# Side-chain swaps in a minibinder against ferrous iron transport protein A

The target was ferrous iron transport protein A from Dubiosella newyorkensis, possibly a single domain of it. The site spanned a set of strands and an adjoining helical surface, and the starting design, a 72-residue minibinder, approached it with its first and third helices.

Target sequence: MPLSFCKVDVVYPIEKITGKDSMRTHLRNLGIVEGESIVIKNAIQKNLIVEIKGIRIALDATLAQRIMVGKEIQ

Starting binder sequence: MTREERIAQFRKDFRETFADHIEYIAAVGKGPERFKREAEKAIREVDETTSFDVMERTFERIVRIWEGLQDQ

Predicted starting complex, target first:
Amino acid sequence: MPLSFCKVDVVYPIEKITGKDSMRTHLRNLGIVEGESIVIKNAIQKNLIVEIKGIRIALDATLAQRIMVGKEIQ
Amino acid sequence: MTREERIAQFRKDFRETFADHIEYIAAVGKGPERFKREAEKAIREVDETTSFDVMERTFERIVRIWEGLQDQ
């Protein structure tokens, strides 16, 4: 499921980050990697503010569309 | 949530997020003064508008600047 479709304040596991370019490396440097948990804190259109390991990160739609999550954790 | 509540929540989350980004960039030394100026400008723009289109464009602009610093 694309990250942009996730519920706010719900914990999801990152299952897949698409692409093999510099954008994938950029996401990894921010701590956005497969297996990590991610929470959406706010959104405006497909632009997201997320939280990972207690750190809030701004993602524009281009970055957000590369992140696929699994079923919510609970 | 009402429209006004959504705007207020976005302003708060935007400000707090980019305050954290300013602290991060200062710690790693990747052009902290330029990013701080642009992020503070973006925070003011978000605080001064009720237009979601303006908020969206402001968000995208500052994220592109942030991304450019990470690619150096």

On the target, the strands presented Asn42, Ile44, Asn47, Ile49 and the stretch from Arg56 to Leu59. Its helices contributed His26, Leu30 and Leu63, with Gln45 and Asp60 in nearby loops.

All structures and binding outcomes here were computed, not measured. Each variant was made from, and compared with, the current lead, meaning the best design up to that point.

## Asp13 to His and Thr17 to Phe

Both swaps lay in the binder's first helix, where Asp13 hydrogen-bonded to target Asn42 and Thr17 rested against target Ile49, Arg56 and Ile57. For this pair, the predicted binding verdict was strongly unfavorable.

The variant could not be placed reliably on the target, so there were no new contacts to read. A phenyl ring may have been too large for the threonine's space, but either swap could have been responsible.

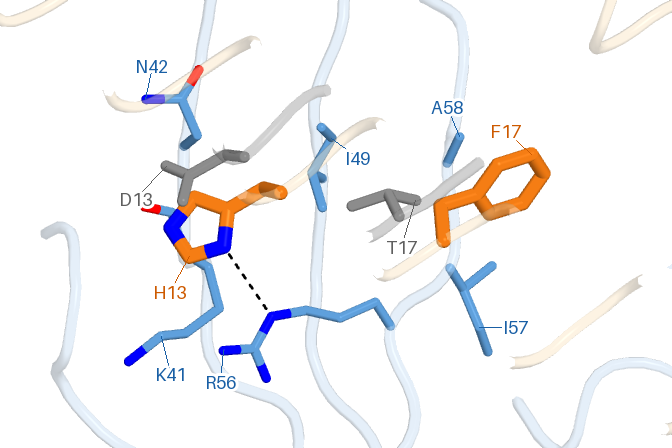
Asp13 to His and Thr17 to Phe near target Asn42, Ile49 and Arg56, with old side chains gray, new ones orange and target residues blue. In every panel, a dashed line is a polar contact in that particular model; the discussion ignores those that don't recur across predictions.

## Phe59 to Tyr

Phe59, in the binder's third helix, lay against target Asn47, Leu48, Ile49, Ala58 and Leu59. The tyrosine variant looked like a long step backward in predicted binding.

No dependable binding geometry emerged. Tyrosine adds only a hydroxyl, so I suspect this largely nonpolar spot had neither room nor a hydrogen-bond partner for it.

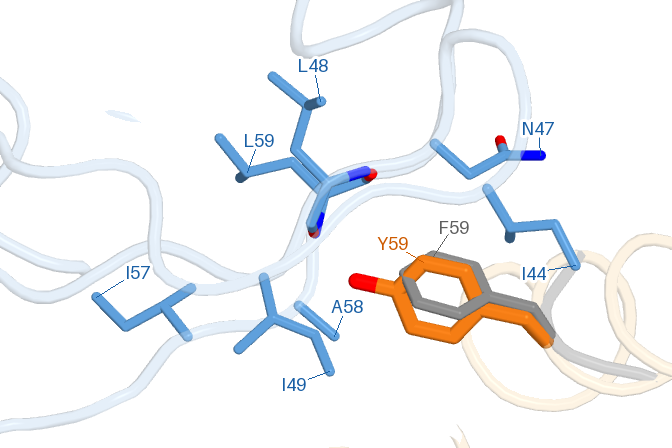
Phe59 to Tyr, laid onto the earlier design's pose, among target Asn47, Leu48, Ile49, Ala58 and Leu59.

## Glu56 to Ala and Glu67 to Phe

In the binder's third helix, Glu56 touched target Gln45, while Glu67 lay against target His26 and Leu63, close to the like charge of target Asp60. With both swaps, predicted affinity rose sharply, and this variant became the current lead.

Phe67 reached across target Met23, His26, Leu27, Leu30 and Leu63, and Ala56 met target Ile44 and Gln45. Binder Asp53 and Asp71 also gained hydrogen bonds to target Gln45 and His26, respectively. Trading a repelled carboxylate for a ring on a hydrophobic patch seems the likeliest explanation, although neither swap was tried alone.

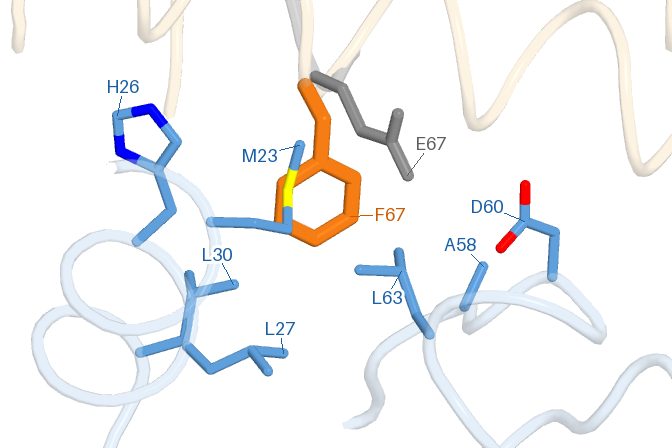
Glu67 to Phe beside target Met23, His26, Leu27, Leu30, Asp60 and Leu63.

## Phe14 to Leu

Phe14, in the binder's first helix, only grazed target Ile49. The modeled complex suggested that leucine here loosened binding relative to the current lead.

Leu14 grazed the same residue, but its neighbors rearranged. Binder Thr17 shifted from target Ile49 toward Ile57 and Ala58, binder Phe18 left Ala58, and a salt bridge with target Arg56 passed from binder Asp20 to Asp13. The ring may have mattered mainly as a support for the helix.

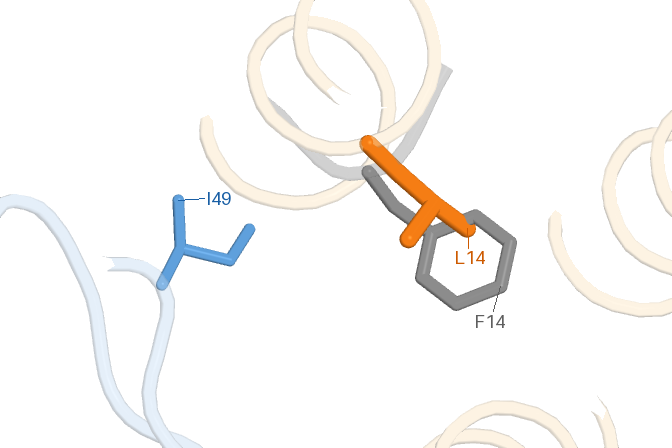
Phe14 to Leu next to target Ile49.

## Phe10 to Ser and Phe14 to Ile

Binder Phe10 sat against target Ile44, one helical turn from Phe14 and its glancing contact with target Ile49. The prediction put this variant far behind the current lead.

Ser10 scarcely reached target Asn42 and Ile44. Ile14 picked up Ile44, but binder Phe52 and Met55 both lost it. Shrinking two aromatic residues at once probably unsettled the hydrophobic cluster around that target side chain.

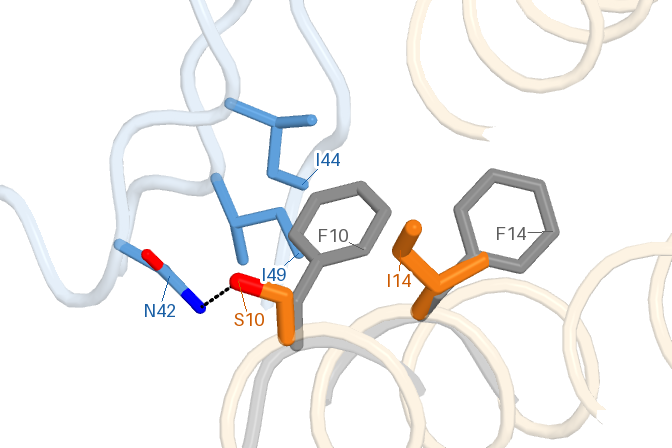
Phe10 to Ser and Phe14 to Ile with target Asn42, Ile44 and Ile49.

## Asp20 to Gln

Asp20, in the binder's first helix, formed a salt bridge with target Arg56. The computed verdict on glutamine was neutral, and the swap was not kept.

Gln20 lay along that arginine and hydrogen-bonded to its backbone, while binder Asp13 took up a salt bridge with it. The new interactions apparently made up for the old one.

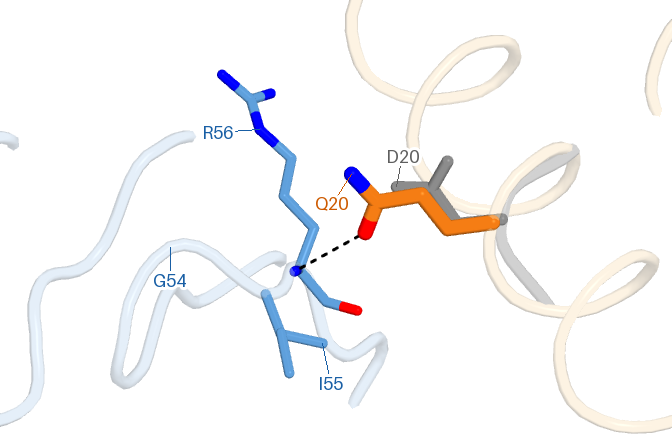
Asp20 to Gln alongside target Gly54, Ile55 and Arg56.

## Asp13 to Glu and Arg64 to Asn

Binder Asp13 hydrogen-bonded to target Asn42, and Arg64, in the binder's third helix, just brushed target Asp60. In the model, this variant looked like a step backward.

Glu13 kept the hydrogen bond and Asn64 stayed marginal, while binder Ala56 lost target Ile44. These small changes do not explain the result well. Removing a positive charge near target Asp60 may have contributed.

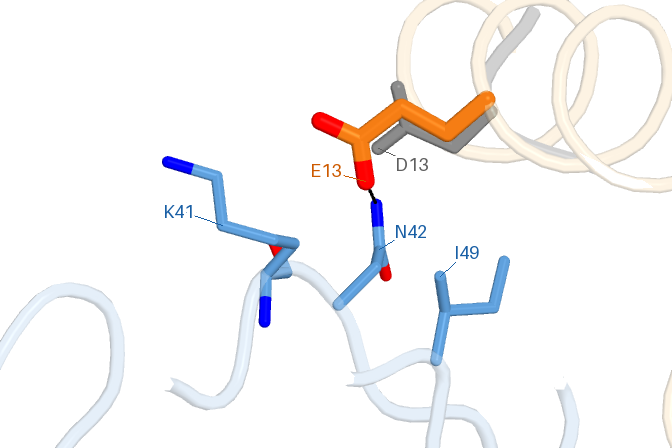
Asp13 to Glu near target Lys41, Asn42 and Ile49.

## Phe14 to Tyr and Glu16 to Phe

Along the binder's first helix, Phe14 skimmed target Ile49 and Glu16 made a salt bridge with target Arg56. With these two swaps, affinity was expected to decrease.

Tyr14 still made little contact, and Phe16 leaned on the arginine, which lost its salt bridge to binder Asp20 as well. Binder Phe18 also came away from target Ala58, as in both earlier swaps of Phe14. Disturbed packing, lost charge pairing or both could account for the drop.

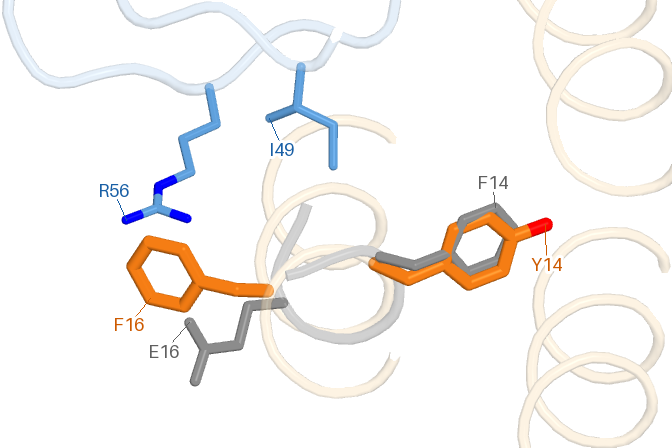
Phe14 to Tyr and Glu16 to Phe with target Ile49 and Arg56.

## Asp13 to Phe and Val63 to Tyr

Binder Asp13 was paired with target Asn42, while Val63, in the binder's third helix, fitted against target Ala58 and Asp60. This variant was predicted to trail the current lead by a wide margin.

Its position on the target was too uncertain to interpret. Phenylalanine cannot make the aspartate's hydrogen bond, and tyrosine may have overfilled the valine's space, but the two effects could not be separated.

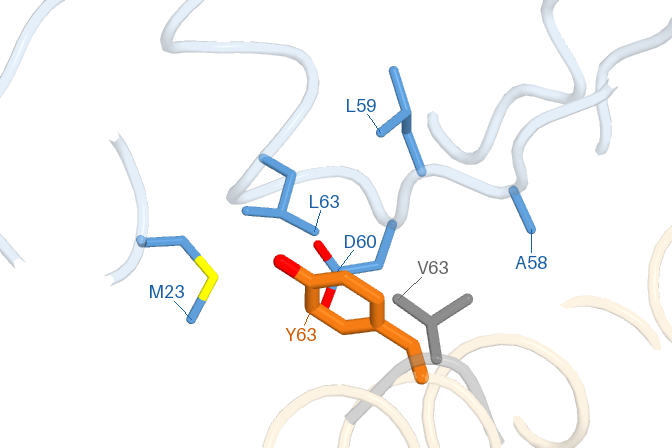
Val63 to Tyr, laid onto the earlier design's pose, near target Met23, Ala58, Asp60 and Leu63.

## Glu16 to Leu

This swap removed the charge through which binder Glu16 paired with target Arg56. The modeled complex suggested essentially unchanged binding, and the current lead stayed.

Leu16 rested against the arginine instead. Binder Thr17 gained target Ile57, and binder Phe59 lost target Leu48. This salt bridge seemed dispensable, which hints that its loss alone did not explain the result for Tyr14 with Phe16.

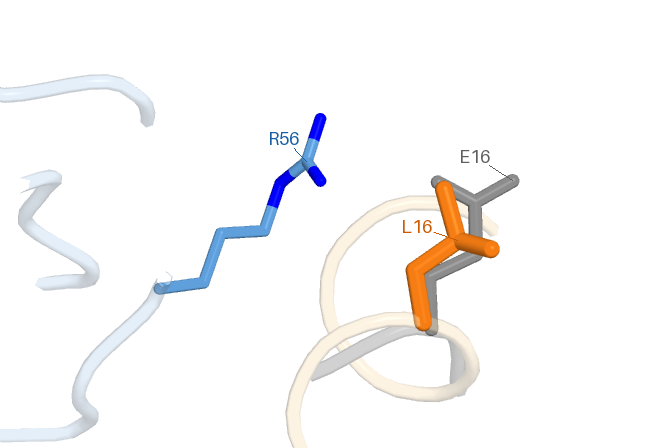
Glu16 to Leu beside target Arg56.

## Gln70 to Leu

Gln70, near the end of the binder's third helix, lay against target His26. Leucine came out ahead in the prediction, and this variant became the current lead.

Leu70 touched the same histidine, and a nonpolar side chain plausibly suited the ring's face better than an amide. Elsewhere, binder Thr17 gained target Ile57 and Ala58, and target Arg56 exchanged its salt bridges with binder Glu16 and Asp20 for one with Asp13, so the benefit may not have been wholly local.

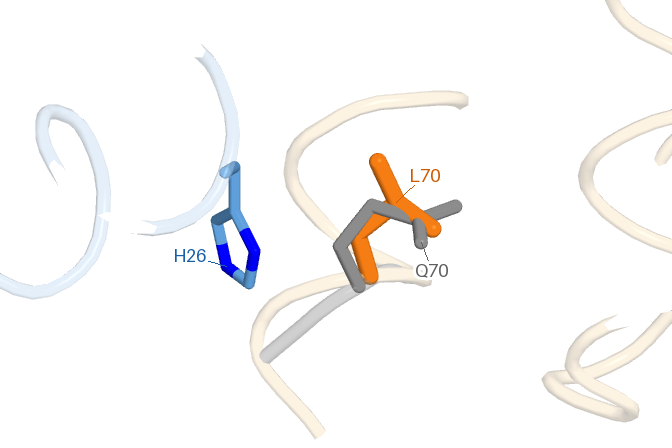
Gln70 to Leu beside target His26.

## Phe10 to His and Phe59 to Arg

Both binder rings touched target Ile44, and Phe59 also met target Asn47, Ile49, Ala58 and Leu59. Here the computed binding verdict was heavily unfavorable.

The model found no convincing placement for the variant. Burying a charge at position 59 would probably be costly, in keeping with the tyrosine result, though His10 may have added to the damage.

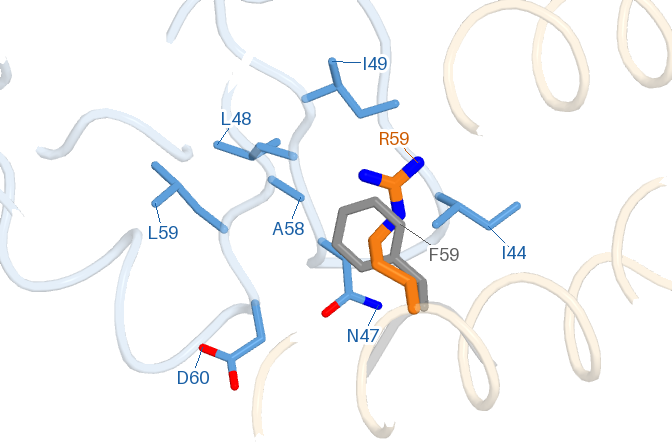
Phe59 to Arg, laid onto the earlier design's pose, among target Ile44, Asn47, Ile49, Ala58 and Leu59.

## Asp20 to Gln and Leu70 to Asn

In the current lead, Asp20 only brushed target Ile55 and Arg56, while Leu70 rested on target His26. This pair looked like a setback for predicted binding.

Gln20 again hydrogen-bonded to the backbone of target Arg56, and Asn70 still touched the histidine. However, binder Thr17, His21 and Trp66 lost target Ile57, Ala58 and Leu30, respectively. Since Gln20 alone had been neutral in an earlier lead, the polar residue at position 70 was the likelier cause.

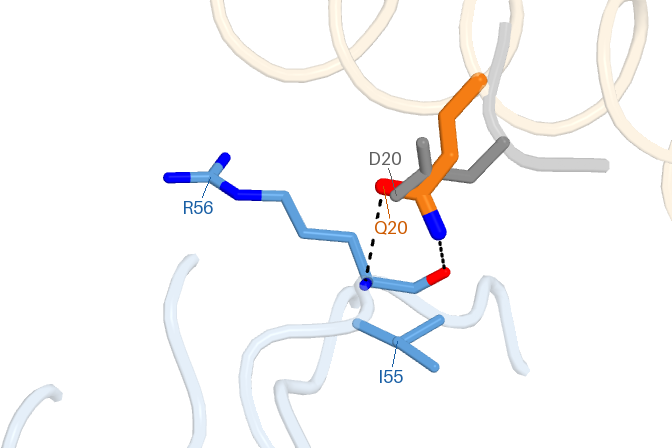
Asp20 to Gln with target Ile55 and Arg56.

## Phe10 to Tyr and Arg57 to Leu

Binder Phe10 contacted target Ile44, and Arg57, in the binder's third helix, hydrogen-bonded to target Gln45. With both replaced, affinity was predicted to stay put, and neither swap was carried forward.

Tyr10 held on to target Ile44, whereas Leu57 made no consistent contact. Binder Ala56 lost that isoleucine but gained a backbone hydrogen bond to target Asn47. Unless opposing effects canceled, position 10 tolerated a hydroxyl and the arginine's hydrogen bond counted for little.

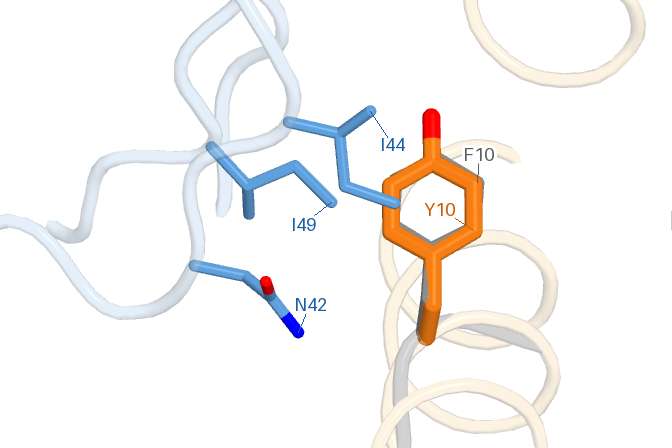
Phe10 to Tyr near target Asn42, Ile44 and Ile49.

## Phe18 to Met and Trp66 to Phe

Phe18, in the binder's first helix, touched target Ala58, and Trp66, in its third, touched target Leu30. The modeled complex suggested tighter binding, making this variant the current lead.

Phe66 kept the leucine contact, while Met18 only just reached the alanine. Binder Glu16 regained its salt bridge with target Arg56, and binder Asp20 settled against target Ile55. Slimmer side chains may have let the helices seat better, but the contacts give no clear explanation, and neither swap can be credited alone.

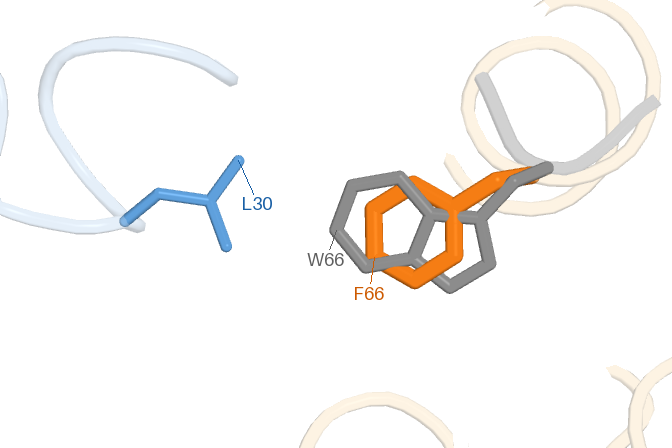
Trp66 to Phe next to target Leu30.

## His21 to Phe and Asp71 to Gln

Binder His21 lay against target Ile57 and Ala58, hydrogen-bonding to the latter's backbone. Near the binder's C terminus, Asp71 hydrogen-bonded to target Ser22 and His26. The variant came out level with the current lead in the prediction and was not kept.

Phe21 retained the packing without the hydrogen bond, and Gln71 kept both partners while adding target Met23. Binder Leu70 gained a backbone hydrogen bond to target His26, but binder Phe67 lost that histidine and binder Thr17 lost target Ile49. Gains and losses presumably balanced.

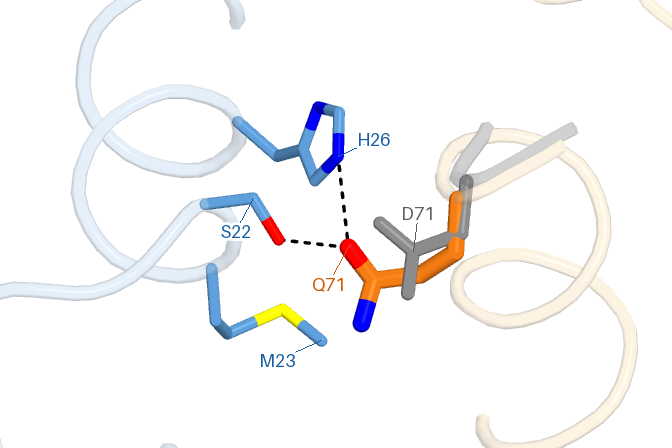
Asp71 to Gln with target Ser22, Met23 and His26.

## The swaps carried forward

The best design overall combined Phe18 to Met, Glu56 to Ala, Trp66 to Phe, Glu67 to Phe and Gln70 to Leu. Its predicted binding was far better than that of the start, and its interface was modeled with confidence.

Final binder sequence: MTREERIAQFRKDFRETMADHIEYIAAVGKGPERFKREAEKAIREVDETTSFDVMARTFERIVRIFFGLLDQ

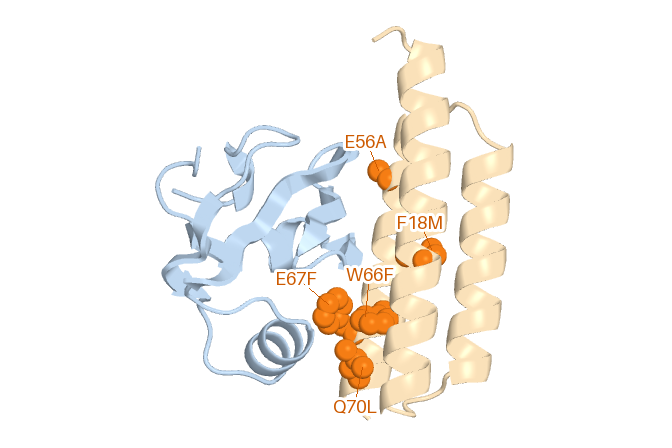
The whole final complex, with the target pale blue, the binder pale orange and side chains that differ from the start as orange spheres.

## What this target wants from a binder

The predictions favored hydrophobic cover on two patches. On the target's strands, binder Phe59 sat among target Ile44, Ile49, Ala58 and Leu59, with binder Phe52, Met55 and a Phe or Tyr at position 10 gathered around Ile44. On the target's helices, the favored designs put Phe67 against target Met23, Leu27, Leu30 and Leu63, flanked by binder Phe66 and a nonpolar Leu70 on target His26. Binder Phe14 seemed worth keeping despite its scant contact.

Polar contacts at binder positions 16, 20, 21, 57 and 71 appeared more forgiving, and no particular salt bridge to target Arg56 looked essential. Binder Asp13 and the compact Thr17 and Val63 were best left alone, though the evidence came only from paired swaps.

The predictions argued most directly against a hydroxyl on binder Phe59 or leucine in place of Phe14. More tentatively, they disfavored a charge at binder position 59, a small or more polar replacement such as Ser or His at 10, bulky rings at 17 or 63, an amide at 70, and an acid at 67 beside target Asp60.